The starting design is a nanobody that lays its CDR2 and CDR3 loops across a helical face of its target, a PhoU domain-containing protein from Thioclava dalianensis.

Target: MVLYAELGERGAERVISLAMEDLAETLVGIETAAACGDRAQLTERLSHMEDLADQVGLTSMVVVARDLLNCIASGDGTAQAAVLARLMRVADRSLTEVWDLGDLRL

Starting nanobody: QVQLVESGGGSVQAGGSLRLSCAASGRTSDVNVMAWFRQAPGKERENVAVIILKFGGTYYAESVKGRFTISRDNAKNTVYLQMNSLKPEDTAVYYCAASSRLFAGLLAPENYDYWGQGTQVTVSS

The predicted pose of the binder on its target:
């Protein structure tokens, strides 16, 4: 709602739509980086996702992204795998909710 | 209750091109993602390309980037895979997949609800 107050209804809807596209792309990048073992790319994409999710108020995604970044920093591979799986579930739920709200407006 | 029908498979020499089609029918209004997967003999099914219908993003496996293009015809709920510069390593059964509620975990085949029967692509040397 902070975004809505700053930009108005139509501005907020456009920013949210662009943010969701960027989030979806970033999530694929996270999946790819994790599968390839590319730790630098994984960290970069998680930091981007955390920032973007925070900007649009997807608080659950922010929390899990931070948890995963902490797992990576600590080198705990078992925790990393578990938190990555949780991130995908939380992200899917969060984006579904935004999609459902937009779908209802149409 | 979405049905997917692939077409366009066949045999081609290395360096050639093929265009696969996937026509979606049934309750397609809620489908937000469609993807192509492939499975070569003795290998696991792997993602080739993804298109996010609501947001418009496309994604490609590294092995096909620059050679394959996924696209759509929204009026007909049809997704295409244009495959150029084909290599023998591209030989596989290609599957179209779709989900009405999938927004993350897009590379994992177990997350897709609907699957076509598959179409064979054979690339000879």
């Amino acid at each position: 709602m902070v975004l809505y107050a700053e930009l108005g209804e139509r501005g907020a809807e456009r920013v949210i739509s662009l943010a969701m596209e960027d989030l979806a792309e970033t999530l694929v990048g996270i999946e790819t980086a994790a599968a390839c073992g590319d730790r630098a790319q994984l960290t970069e994409r998680l930091s981007h996702m955390e920032d973007l999710a925070d900007q649009v108020g997807l608080t659950s995604m922010v929390v899990v992204a931070r948890d995963l970044l902490n797992c990576i920093a600590s080198g705990d591979g078992t925790a990393q795998a578990a938190v990555l799986a949780r991130l995908m579930r939380v992200a899917d739920r969060s984006l579904t909710e935004v999609w459902d709200l937009g779908d209802l407006r149409l | 209750q979405v049905q997917l029908v692939e077409s366009g498979g066949g045999s081609v020499q290395a360096g050639g091109s093929l265009r696969l089609s996937c026509a979606a029918s049934g309750r397609t209004s809620d489908v937000n993602v469609m993807a192509w997967f492939r499975q070569a003999p003795g290998k696991e099914r792997e993602n080739v390309a993804v298109i996010i219908l609501k947001f418009g993003g496309t994604y490609y496996a590294e092995s096909v980037k620059g050679r394959f293009t996924i696209s759509r015809d929204n009026a007909k709920n049809t997704v295409y895979l244009q495959m150029n510069s084909l290599k023998p390593e591209d030989t596989a059964v290609y599957y179209c997949a779709a989900s009405s509620r999938l927004f993350a975990g897009l590379l994992a085949p177990e997350n897709y609800d609907y699957w076509g029967q598959g179409t064979q692509v054979t690339v000879s040397s």

Residues are numbered sequentially along each chain, without an antibody scheme. CDR2 rests against target M20, E21, E25 and V28, while CDR3 spans target V28, E31, T32 and the stretch from M88 to W99. All three CDRs touch target W99. Nothing here is measured: the structures are predicted, and every effect on binding is a computed judgment of the modelled interface.

## Position 54

What does K54->Y do in CDR2? It gives a better predicted binder and becomes the working design. Both side chains lie against target W99, and an aromatic ring probably suits that tryptophan better than a flexible, charged lysine does.

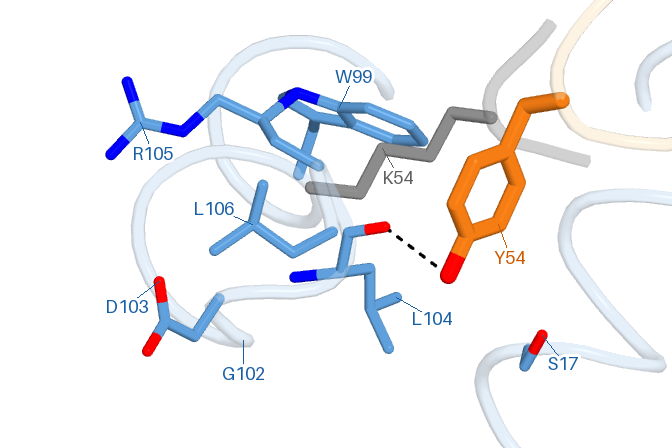
K54->Y, with the old side chain gray, the new one orange and target residues, including S17 and W99, blue. Each close-up shows one of several predicted models, with close polar atoms joined by dashes; only those that persist from model to model count as bonds in the text.

## Position 106

Does rearranging a CDR3 side chain with L106->I matter? It is predicted to weaken binding, so leucine stays. Either residue touches target V28 and hydrogen-bonds through its backbone to target E31, so the contacts do not explain the difference.

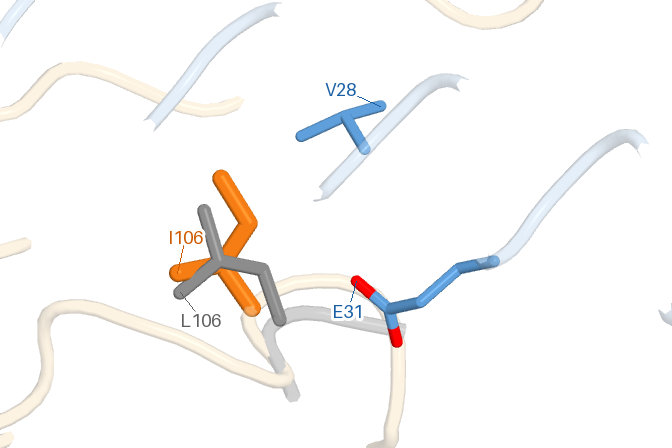
L106->I beside target V28 and E31.

## Position 52

How about the opposite swap, I52->L, in CDR2? This is a large predicted loss. Isoleucine only grazes target A24, yet with leucine the nanobody cannot be placed reliably. So light a contact offers little explanation.

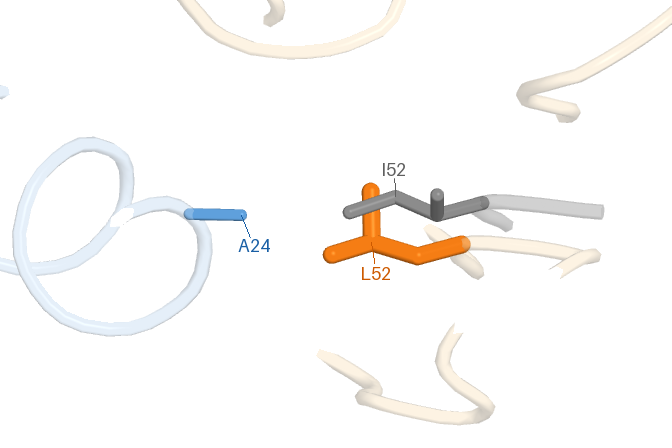
I52->L beside target A24.

## Position 105

What happens when G105->R adds a long side chain to CDR3? The variant is a far poorer predicted binder. Glycine just brushes target E31 and M88, and with arginine the binding arrangement becomes uncertain. The loop may need glycine's small size or backbone freedom.

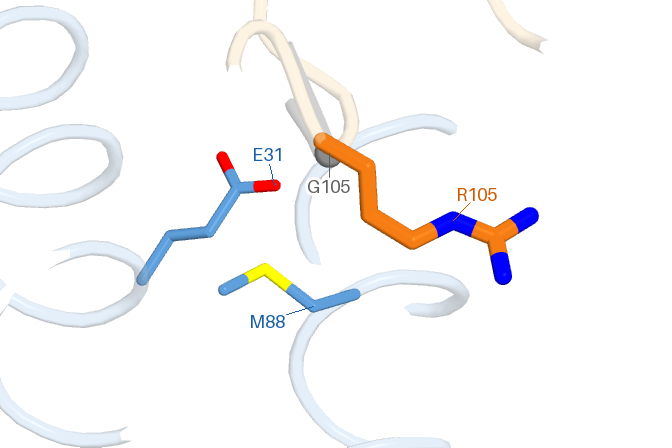
G105->R near target E31 and M88.

## Position 55

What does one added hydroxyl, F55->Y, do to CDR2? It is expected to hurt badly. Phenylalanine rests on target M20 and E21, whereas the tyrosine variant has no dependable placement. A polar tip may be unwelcome against this patch.

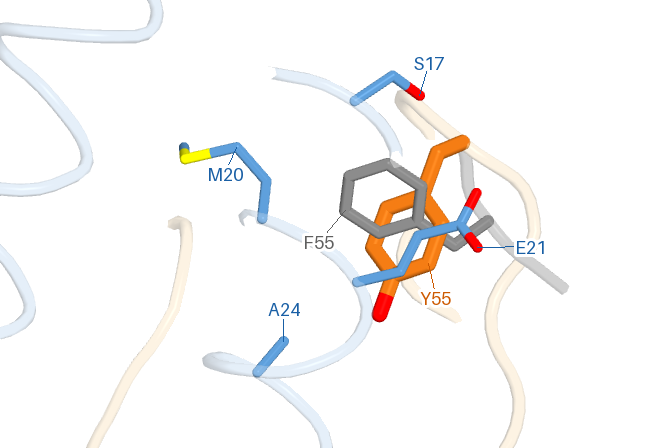
F55->Y with target S17, M20, E21 and A24.

## Asparagine at 55

Does the smaller, polar F55->N suit this position? It is a predicted loss against the working design. Asparagine makes no consistent target contact, giving up M20 and E21.

CDR3 shifts too: binder R101 trades a salt bridge with target D100 for contact with D92, binder L102 gains a backbone hydrogen bond to target D92 and contact with T96, and binder L106 leaves target V28. These changes apparently cannot make up for the ring.

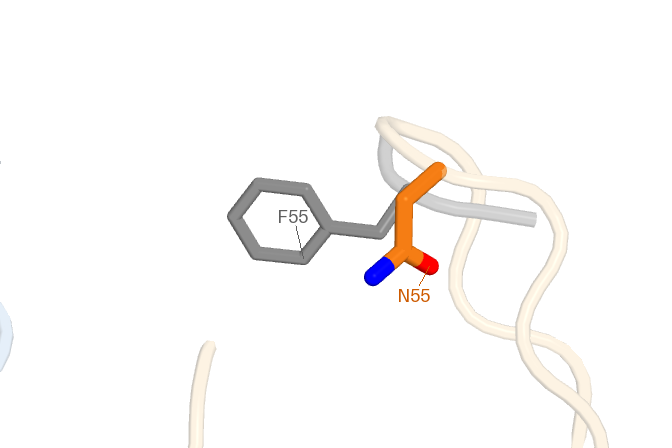
F55->N, with the old binder laid onto the new pose and no target residue close enough to draw.

## Lysine at 55

And a positive charge, F55->K? Binding is predicted to weaken greatly, and no trustworthy arrangement emerges. Lysine could in principle pair with target E21, but all the replacements tried suggest that a plain nonpolar ring against target M20 matters more. F55 stays.

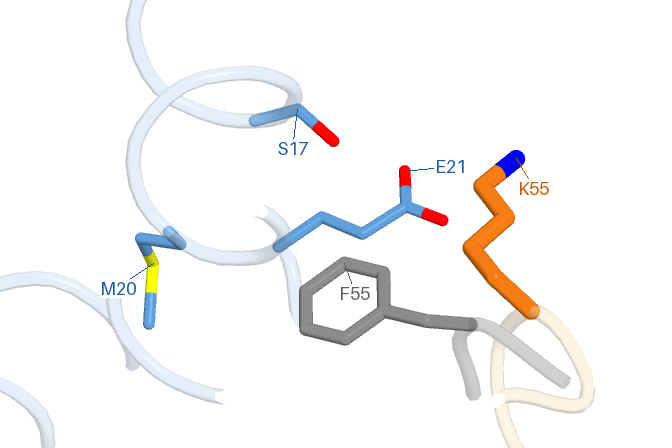
F55->K laid onto the earlier design's pose, near target S17, M20 and E21.

## Arginine at 52

How does CDR2 take I52->R? The mutation is predicted to strengthen binding and joins Y54 in the working design. Where isoleucine hardly reached target A24, arginine hydrogen-bonds to its backbone, probably thanks to its length and polar tip.

Elsewhere, binder R101 leaves target D100 for R89 and D92, the backbone of binder L102 bonds to target D92, and binder L106 loses target V28. That resettling may contribute.

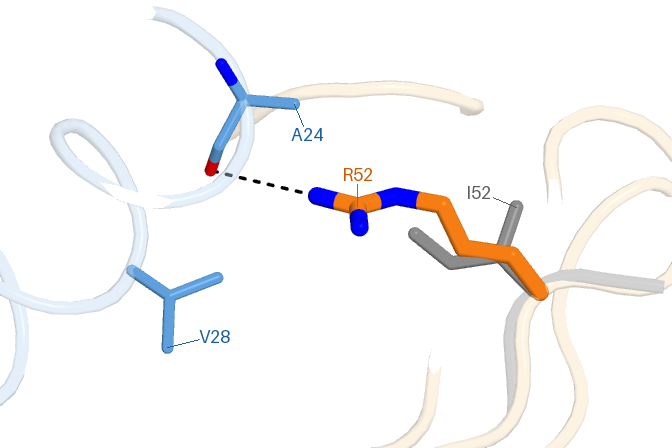
I52->R near target A24 and V28, with the old binder laid onto the new pose.

## Position 104

What follows when A104->G removes a methyl group from CDR3? A large predicted loss follows. Alanine nestles among target L27, M88, A91 and D92, while glycine keeps only the backbone hydrogen bond to D92. Binder Y59 gains side-chain packing with target T32, and binder R101 loses target R89. The methyl probably fills a small, mostly nonpolar hollow and steadies the loop.

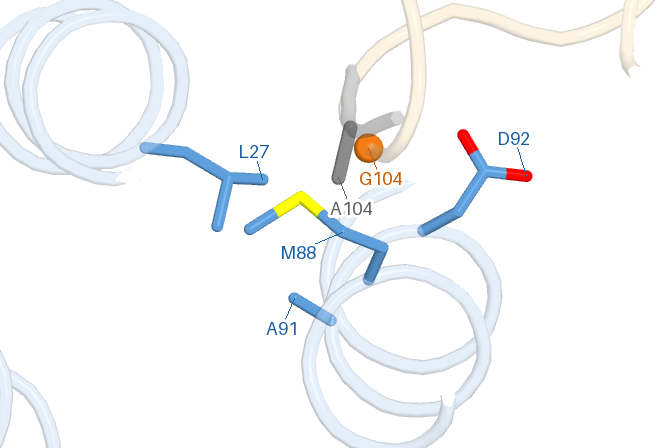
A104->G among target L27, M88, A91 and D92.

## Position 103

Can CDR3 exchange a ring for a charge with F103->R? The result is a much poorer predicted binder. Phenylalanine lies against target M20, L95, T96 and W99, with its backbone bonded to D92. The arginine variant cannot be positioned with confidence, plausibly because burying a charge on this greasy surface is costly.

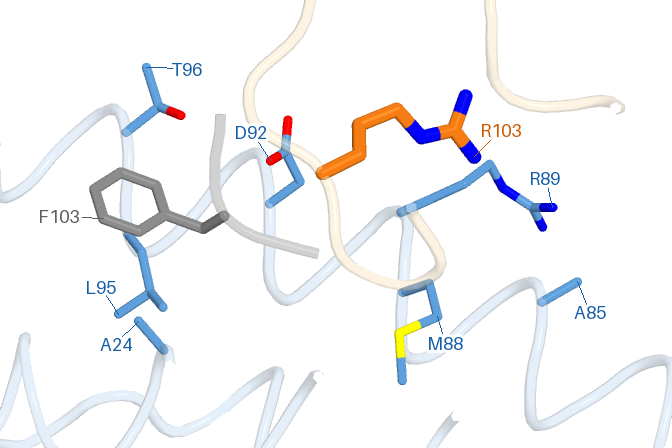
F103->R laid onto the earlier design's pose, near target M88, D92, L95 and T96.

## Histidine at 103

What about F103->H, which keeps a ring? This too is expected to hurt greatly, and it leaves the complex uncertain. Histidine is smaller and more polar, which suggests that the patch around target L95 and W99 needs hydrophobic bulk. F103 stays.

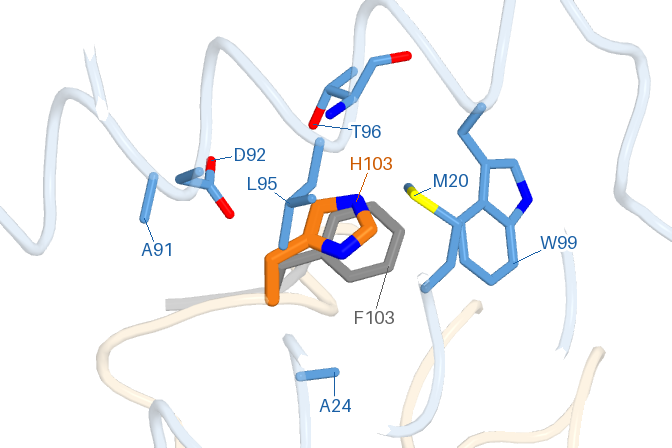
F103->H with target residues including M20, L95, T96 and W99.

## Asparagine at 106

How does the polar mutation L106->N fare in CDR3? It brings a large predicted loss. In the working design, leucine's only contact is a backbone hydrogen bond to target E31, yet the asparagine variant finds no reliable fit. Since isoleucine also falls short, leucine's shape may support the loop, though the contacts cannot establish that.

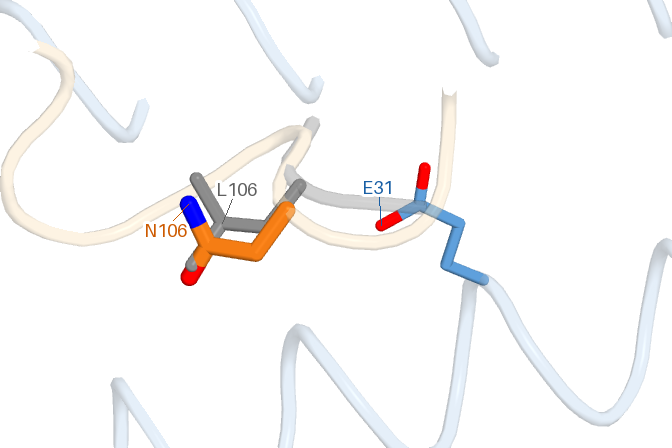
L106->N beside target E31.

## Position 59

What does shortening a CDR2 side chain with Y59->N do? It is predicted to weaken binding sharply. Tyrosine leans on target V28 and hydrogen-bonds to T32. Asparagine keeps only the V28 contact, and binder R101 also loses target R89. Although asparagine can form hydrogen bonds, it is probably too short to make this one.

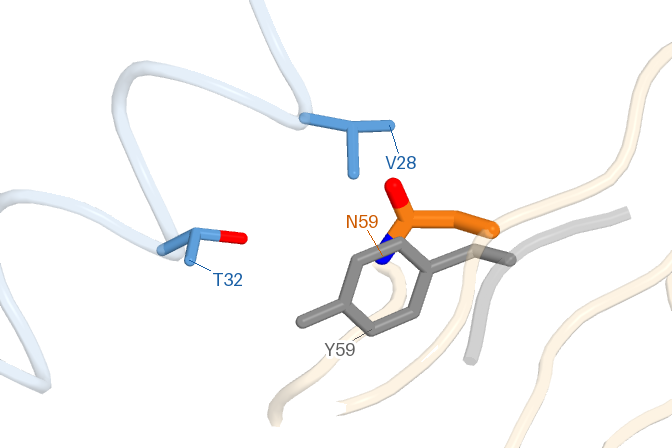
Y59->N beside target V28 and T32.

## Position 101

Does trimming CDR3 with R101->S change much? Yes, the variant is a far poorer predicted binder. Arginine runs along target R89 and D92, whereas serine scarcely reaches D92, and binder A104 loses target A91. Arginine's length, and perhaps its charge near the aspartate, seems to help seat the loop.

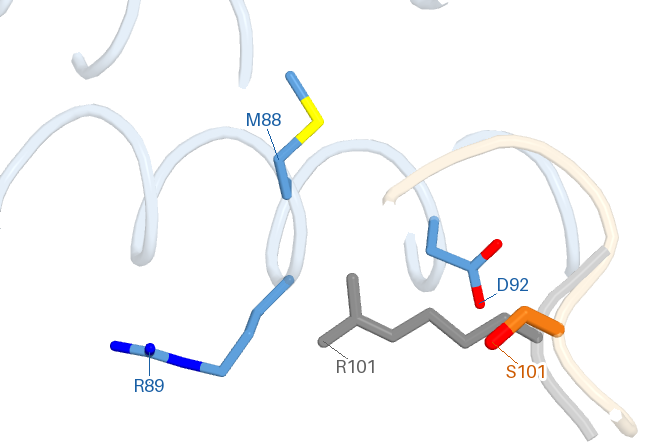
R101->S near target M88, R89 and D92.

## Tyrosine at 52

What if R52->Y puts a ring into CDR2? It is expected to hurt severely, so arginine stays. Arginine bonds to the backbone of target A24, while the tyrosine variant's placement is doubtful. Taken with the leucine result, this suggests a site suited to a slender, far-reaching hydrogen-bond donor.

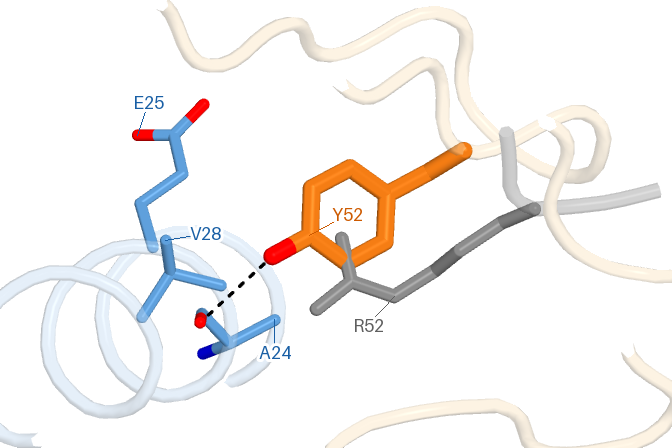
R52->Y near target A24, E25 and V28.

## Position 102

How does CDR3 respond to L102->N? The mutation is a predicted gain and is carried forward. Asparagine keeps leucine's backbone hydrogen bond to target D92 and its contact with W99, and adds a hydrogen bond to target T96. Giving that threonine a polar partner at little change in size probably explains the benefit.

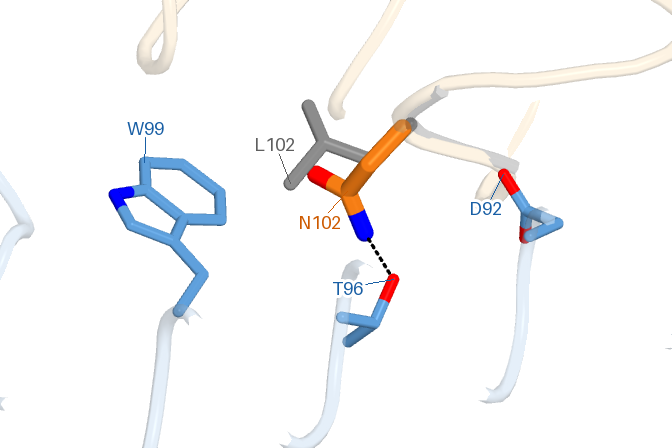
L102->N with target D92, T96 and W99.

## What this target wants

The best design overall carries K54->Y, I52->R and L102->N. It is a far better predicted binder than the starting nanobody, and its interface is modelled with confidence.

Final nanobody: QVQLVESGGGSVQAGGSLRLSCAASGRTSDVNVMAWFRQAPGKERENVAVIRLYFGGTYYAESVKGRFTISRDNAKNTVYLQMNSLKPEDTAVYYCAASSRNFAGLLAPENYDYWGQGTQVTVSS

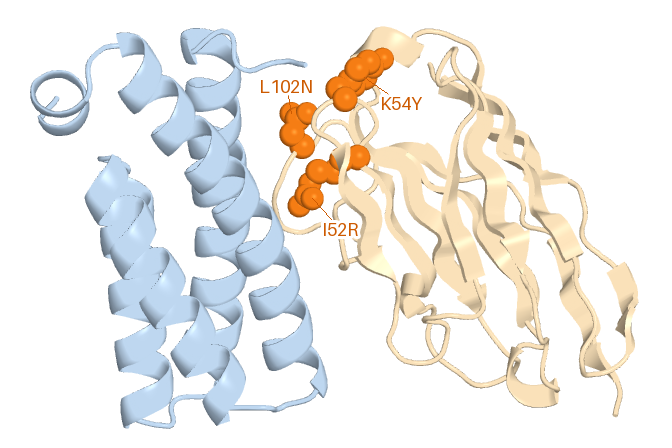
The whole final complex, with the target pale blue, the binder pale orange and the side chains that differ from the start as orange spheres.

The predictions favor a nonpolar core: binder F103 against target M20, L95 and W99, binder F55 beside target M20 and A24, and the methyl of binder A104 among target L27, M88 and A91. Binder Y54 adds a ring against target W99.

Around that core, they favor polar side chains that can reach their target partners: R52 to the backbone of A24, Y59 to T32, N102 to T96, and R101 along R89 and D92. The binder's backbone also holds the target's acidic residues, with positions 102 to 104 bonding to D92 and 105 to 107 to E31. Glycine at 105 and leucine at 106 are preferred over the alternatives tried, perhaps because they preserve that loop shape.

The predictions disfavor polar or charged replacements at binder 55 and 103, shortening 59, 101 or 104, and leucine or tyrosine at 52. Even a swap as conservative as an added hydroxyl or a missing methyl can bring a large predicted loss.